Design review of a minibinder against Spongiibacter gamma-glutamylcyclotransferase

The starting design is a 63-residue minibinder that rests its second and third helices and its C-terminal tail on a largely loop-built surface of gamma-glutamylcyclotransferase from Spongiibacter. All structures and outcomes here are model predictions, and none has been checked by experiment.

Target sequence: MSTDQALLPVAVYGTLRQGQSNHHMLHGKTPLEQGWLEGFQLFDFGSHPAAVRGKSRLYVEIYSVSADELRRLDALEDYNPNRPARSLYLRETISSPSGAPCWIYLYNRPLHHRPIIASGRWQGPTTLR

Starting design: LEEILRELFKGMPRPERRRVARRLIFILDDLLEIAEAMGDEELYEEVDELFMVVENNYQEPFA

On the binder's second helix, Arg22 forms a salt bridge with target Asp78 and hydrogen bonds to the backbone of Ala75 and Leu76. Phe26 lies against target Arg86, Leu88 and Arg109, and Asp29 pairs with that same Arg109. The third helix covers target Phe45, His48 and Arg114, while the tail reaches target Tyr13, Thr15 and Tyr89. This design is the first running best.

The first mutant, N56Q on the third helix, leaves the prediction about level and is not kept. Asn56 hydrogen bonds to target Phe45 and Ser47, whereas the longer glutamine lies against target Arg129. The pose shifts and binder Ile25 and Tyr58 reach target Leu88, which may make up for the lost bonds.

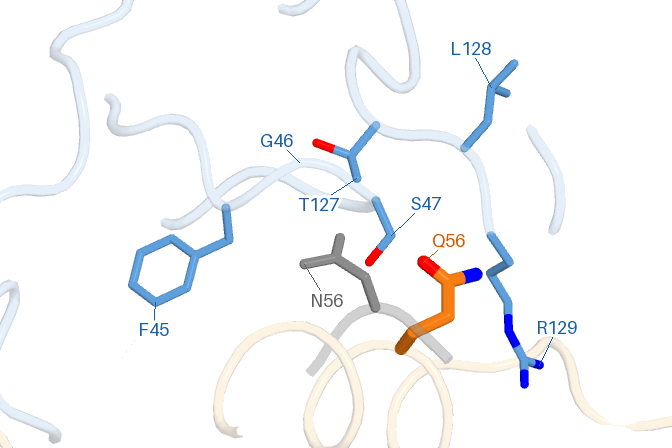
N56Q near target Phe45, Ser47 and Arg129, with the old side chain gray, the new one orange and target residues blue. These views use one predicted model apiece and draw its polar contacts as dashes; some don't hold up in repeat predictions, and the text doesn't count them.

A63E, at the C-terminus, makes no real difference to the calculation and is set aside. Ala63 touches target Tyr13 and Tyr89 and bonds through its backbone to Glu77. The glutamate holds no lasting contact, which suggests that the interface depends little on this position.

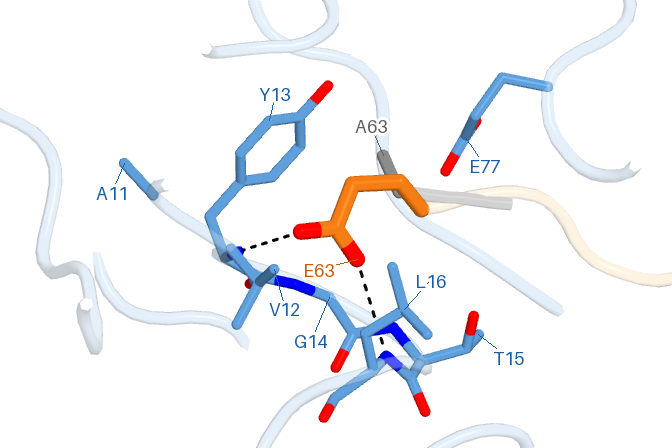
A63E beside target Tyr13, Thr15 and Glu77.

With N56Q/A63Q the prediction again holds steady, and the running best stands. Both positions give up their original contacts, with Gln63 only grazing target His24. In the shifted pose binder Ile25 finds target Leu88, so the binder seems able to resettle at little cost.

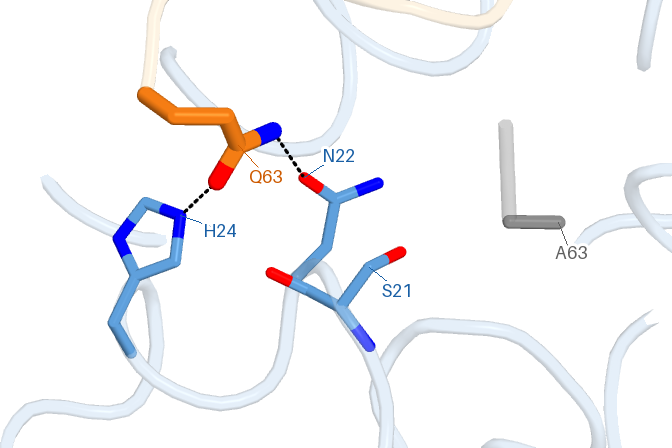
A63Q near target Ser21, Asn22 and His24, with the old binder laid onto the new pose.

R22S/A63Q is disfavored by the calculation and is dropped. The mutant cannot be placed reliably, so its contacts are unknown. Serine has neither the reach nor the charge to pair with target Asp78, making it the likelier cause, though this pair does not isolate it.

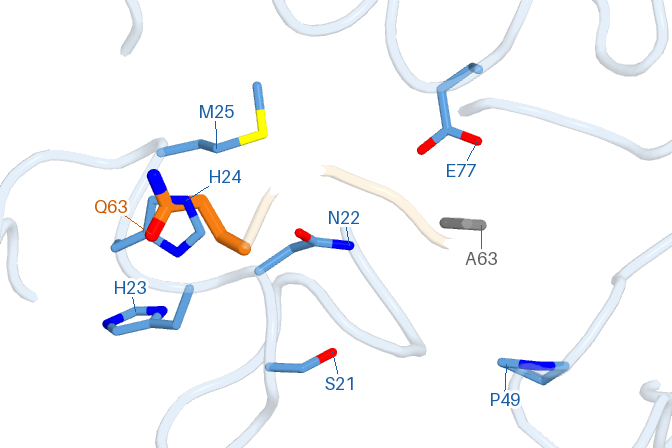
A63Q near target Asn22, His24 and Glu77, with the mutant laid onto the earlier design's pose.

A63I neither gains nor loses in the prediction, and alanine stays. Isoleucine nestles against target Tyr13, Glu77 and Tyr105 and adds backbone bonds to Gly14 and Thr15, while binder Arg22 lets go of target Ala75. Extra terminal contacts apparently count for little.

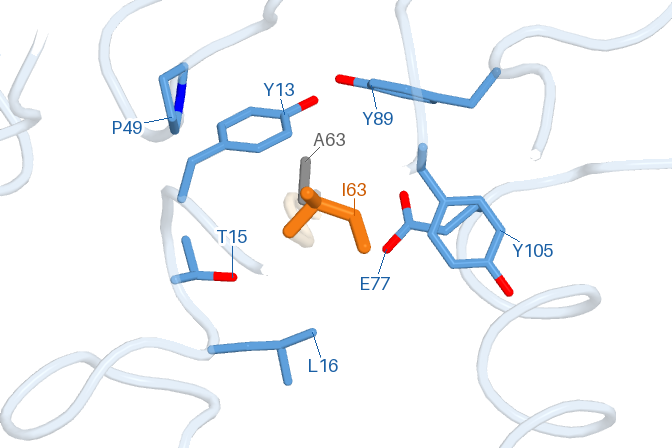
A63I among target Tyr13, Glu77, Tyr89 and Tyr105.

Under E55R, on the third helix, the modelled interface deteriorates, so the edit is discarded. Glu55 lies against target Phe45 and hydrogen bonds to His48, but the arginine mutant has no dependable pose. A longer, positively charged side chain may fit this spot poorly.

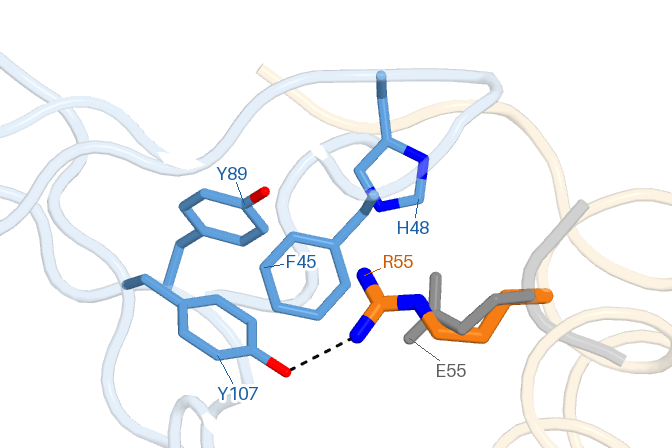
E55R near target Phe45, His48 and Tyr107.

F51D, a turn earlier on that helix, comes out behind in the prediction and is not kept. Phe51 rests on target Phe45 and Arg114, and aspartate trades this packing for a salt bridge with Arg114. An exposed charge pair is probably a poor substitute for a broad aromatic face.

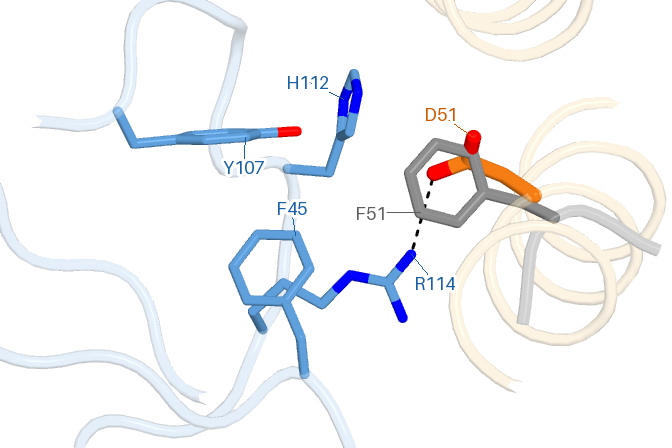
F51D near target Phe45 and Arg114.

E55Q/Q59K is favored by the calculation and becomes the running best. Gln55 stays against target Phe45 and His48 but now bonds to the Phe45 backbone, as binder Asn56 releases it. In the tail, where Gln59 only brushed target Leu88, lysine packs against it and hydrogen bonds to His48. The two edits appear to share out the polar partners more effectively, but neither can be credited alone.

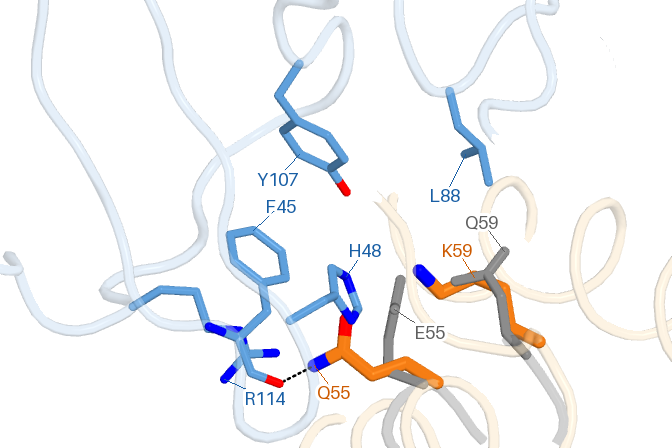
E55Q/Q59K with target Phe45, His48 and Leu88.

With D29N, on the second helix, the modelled interface deteriorates sharply, and aspartate is retained. Asp29 forms a salt bridge with target Arg109, bonds to His112 and touches Pro110. The mutant yields no trustworthy pose. Since asparagine is nearly the same size, the missing negative charge is the likely reason.

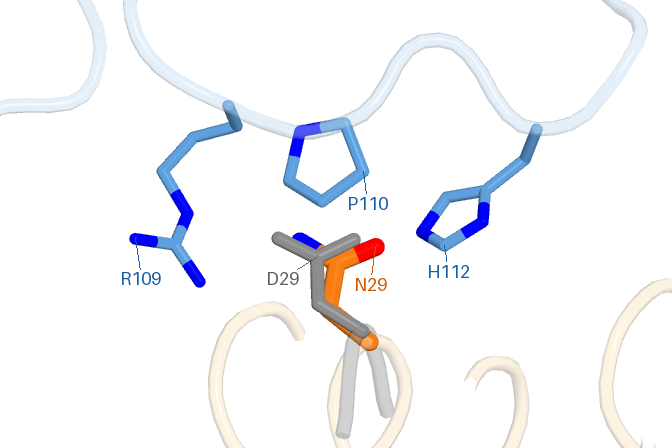
D29N by target Arg109, Pro110 and His112, with the mutant laid onto the earlier design's pose.

E33L, one turn further along, comes out ahead in the prediction and joins the running best. Glu33 hardly reaches target Pro110 and His112, while leucine settles against both. Their rings plausibly suit a nonpolar side chain better than a carboxylate that prefers water.

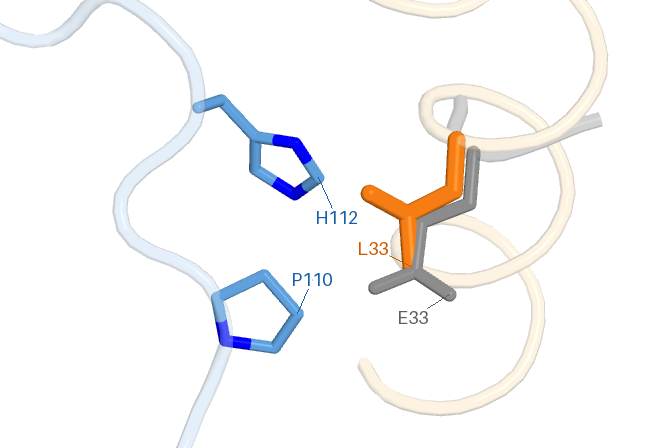
E33L beside target Pro110 and His112.

The modelled interface improves with F51Y/F62L, and both edits are carried forward. Tyr51 rests on target Arg114 as phenylalanine did. In the tail, Leu62 keeps the packing on target His48, Glu77, Leu88 and Tyr89, loses Leu76 and makes a backbone bond to Thr15, while binder Ala63 reaches target Pro49. The smaller leucine may let the tail seat better, though the contribution of each edit is unresolved.

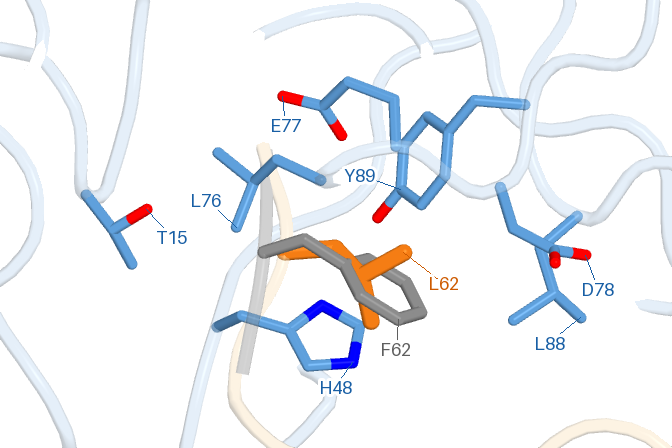
F62L among target Thr15, His48, Glu77, Leu88 and Tyr89.

R22S/L33E falls far behind in the prediction and is dropped. Ser22 still touches target Leu88 but loses Asp78 and the backbone bonds to Ala75 and Leu76. Glu33 again only skims target Pro110 and His112. The second helix thus loosens at two places, and both may contribute.

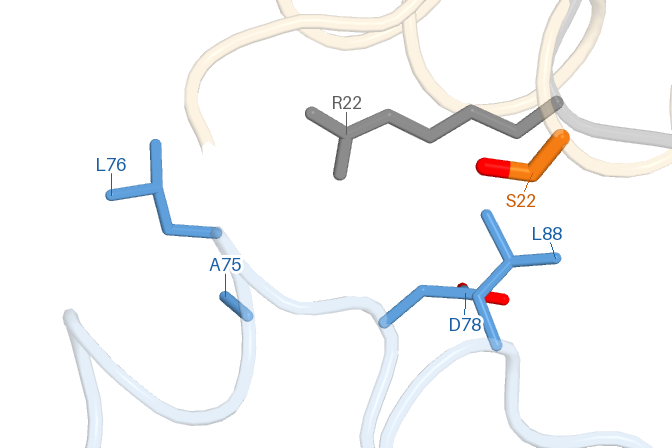
R22S near target Ala75, Leu76, Asp78 and Leu88.

The calculation disfavors R22S/Y58H, so the running best is unchanged. Ser22 touches target Asp78 and Leu88 without arginine's backbone bonds. At the end of the third helix, His58 packs on target Leu88 and Tyr89, where tyrosine had no stable partner. The pose shifts, and the new packing seems insufficient to cover the losses.

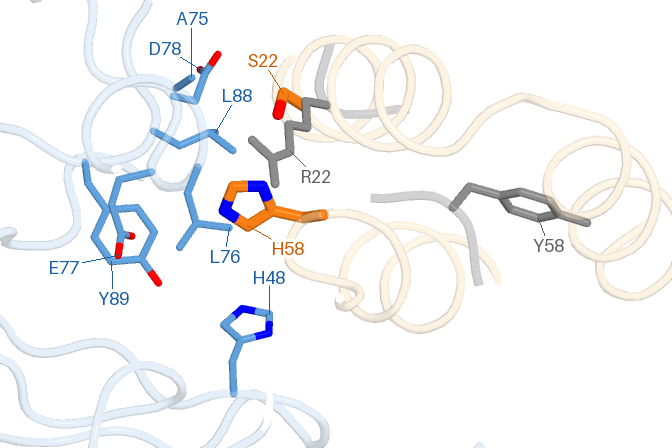
R22S/Y58H with target Leu76, Asp78, Leu88 and Tyr89.

R22S alone is strongly disfavored by the calculation and is not kept. Serine scarcely reaches target Asp78 and Leu88, the bonds to Ala75 and Leu76 vanish, and even binder Lys59 releases target His48. This isolates Arg22 as a predicted anchor, probably because its long side chain delivers hydrogen bond donors to backbone carbonyls at the end of a target helix. The milder loss with Y58H hints that histidine partly compensates.

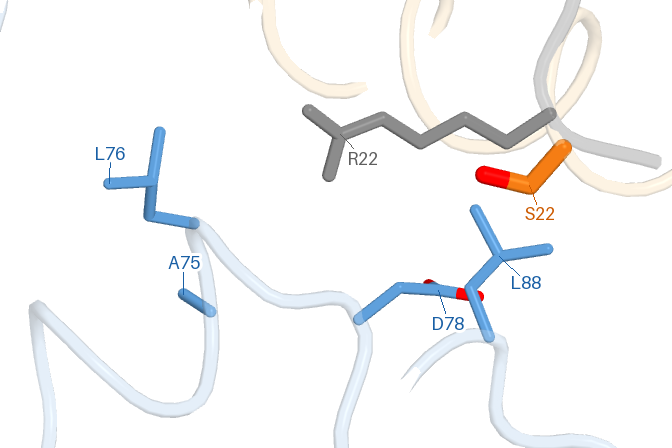
R22S facing target Ala75, Leu76, Asp78 and Leu88.

E45R, on the binder's third helix, leaves the modelled interface much as it was and is set aside. Neither side chain holds a contact with the target, which likely explains why reversing the charge matters so little.

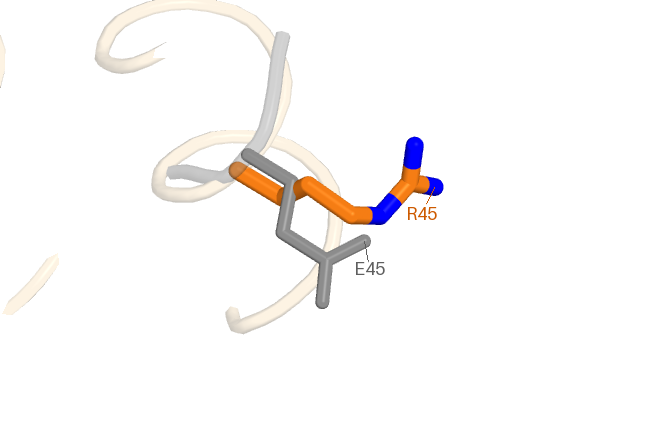
E45R, with no target residue close enough to be drawn.

R18K/R22S comes out far behind in the prediction and is discarded. On the second helix, Arg18 only grazes target Ala75, and lysine makes no lasting contact. Ser22 again loses the bonds to target Ala75 and Leu76. The result resembles R22S alone, so lysine offers no evident rescue.

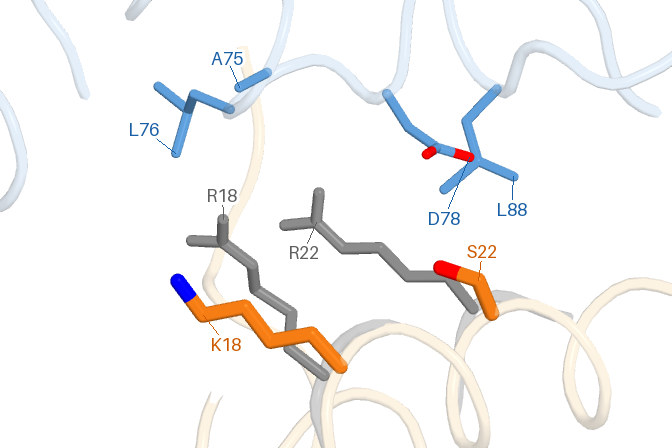
R18K/R22S near target Ala75, Leu76 and Asp78.

With R23A/N56Q the modelled interface deteriorates greatly, and neither edit is kept. In the running best, Arg23 on the second helix forms a salt bridge with target Asp78 and bonds to the Arg86 backbone. Binder Arg22 takes over these partners in the mutant but leaves target Leu76 and Leu88. Gln56 also loses asparagine's contact with target Thr127. One arginine may be unable to do the work of two, although R23A is not tested alone.

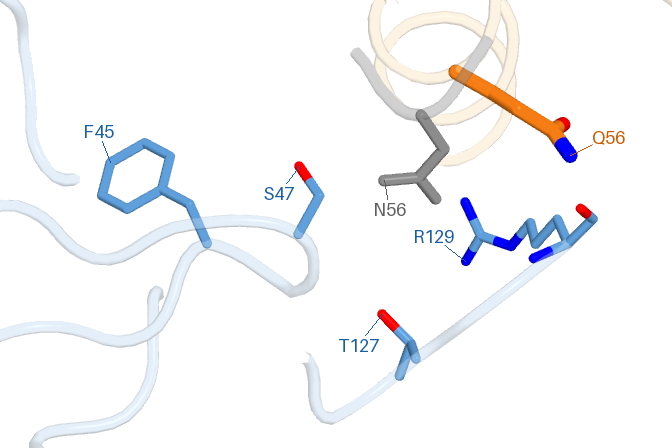
N56Q near target Phe45, Ser47, Thr127 and Arg129.

N56Q/E60A comes out behind in the prediction, leaving the running best in place. Gln56 moves from target Thr127 to Ser47, and Ala60 in the tail brushes target Leu76, where glutamate had no steady partner. The pose shifts, and binder Arg23 loses target Asp78 and Arg86. That disruption may explain the loss, but it cannot be assigned to either edit.

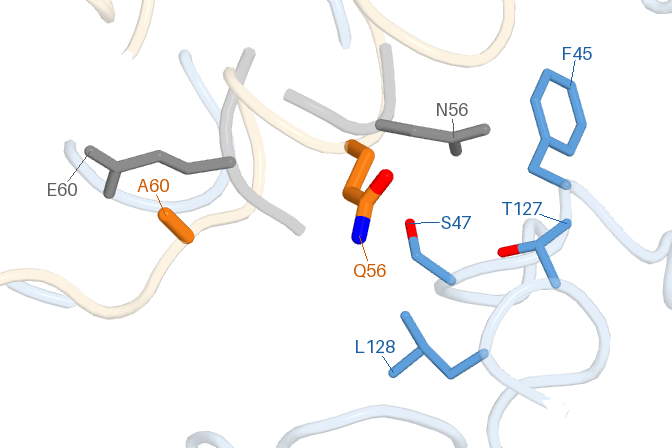
N56Q/E60A with target Phe45, Ser47 and Thr127.

K10A, in the loop ahead of the second helix, is neutral in the calculation and is not adopted. Neither lysine nor alanine engages the target. Elsewhere, binder Tyr51 and Met52 pick up target His112 and Leu128 without apparent benefit.

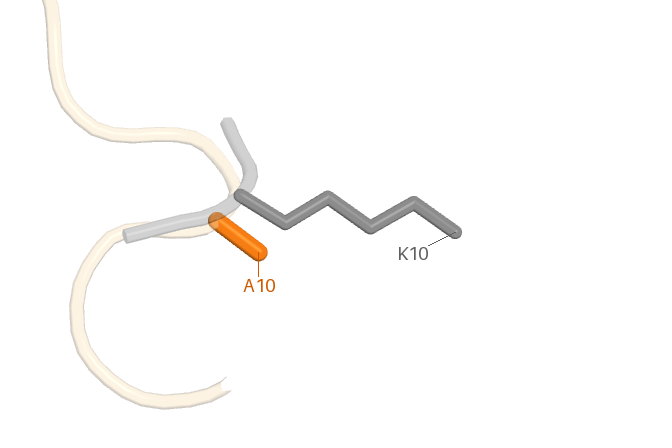
K10A, with no target residue near enough to be shown.

The best design overall carries E33L/F51Y/E55Q/Q59K/F62L. It comes out far ahead of the start in the prediction, with a confidently modelled interface.

Final design: LEEILRELFKGMPRPERRRVARRLIFILDDLLLIAEAMGDEELYEEVDELYMVVQNNYKEPLA

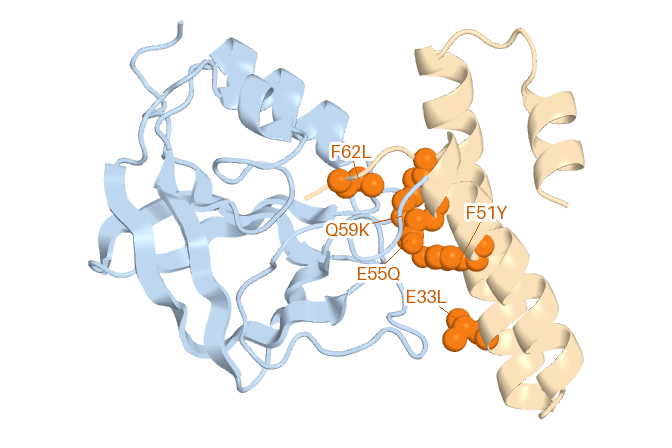
The whole final complex, with the target pale blue, the binder pale orange and side chains that differ from the start as orange spheres.

Against this target, the predictions favor a second helix held by charged anchors. Binder Arg22 reaches the backbone of target Ala75 and Leu76, and binder Asp29 pairs with target Arg109. Arg23, paired with target Asp78, also looks worth keeping, on less direct evidence. Leucine is favored at binder position 33, over target Pro110 and His112. Phe26 packs against target Leu88 and Arg109 in both the starting and final designs, but is never varied.

On the third helix and tail, the predictions favor an aromatic residue at 51 against target Arg114, Gln55 together with Lys59 around target Phe45 and His48, and Leu62, tested only alongside Tyr51, against target Leu88 and Tyr89. Binder positions 10, 45 and 63 tolerate the edits tried, while Gln56 shows no benefit. The calculation disfavors shortening Arg22 to serine, neutralizing Asp29, replacing the ring at 51 with aspartate and placing arginine at 55.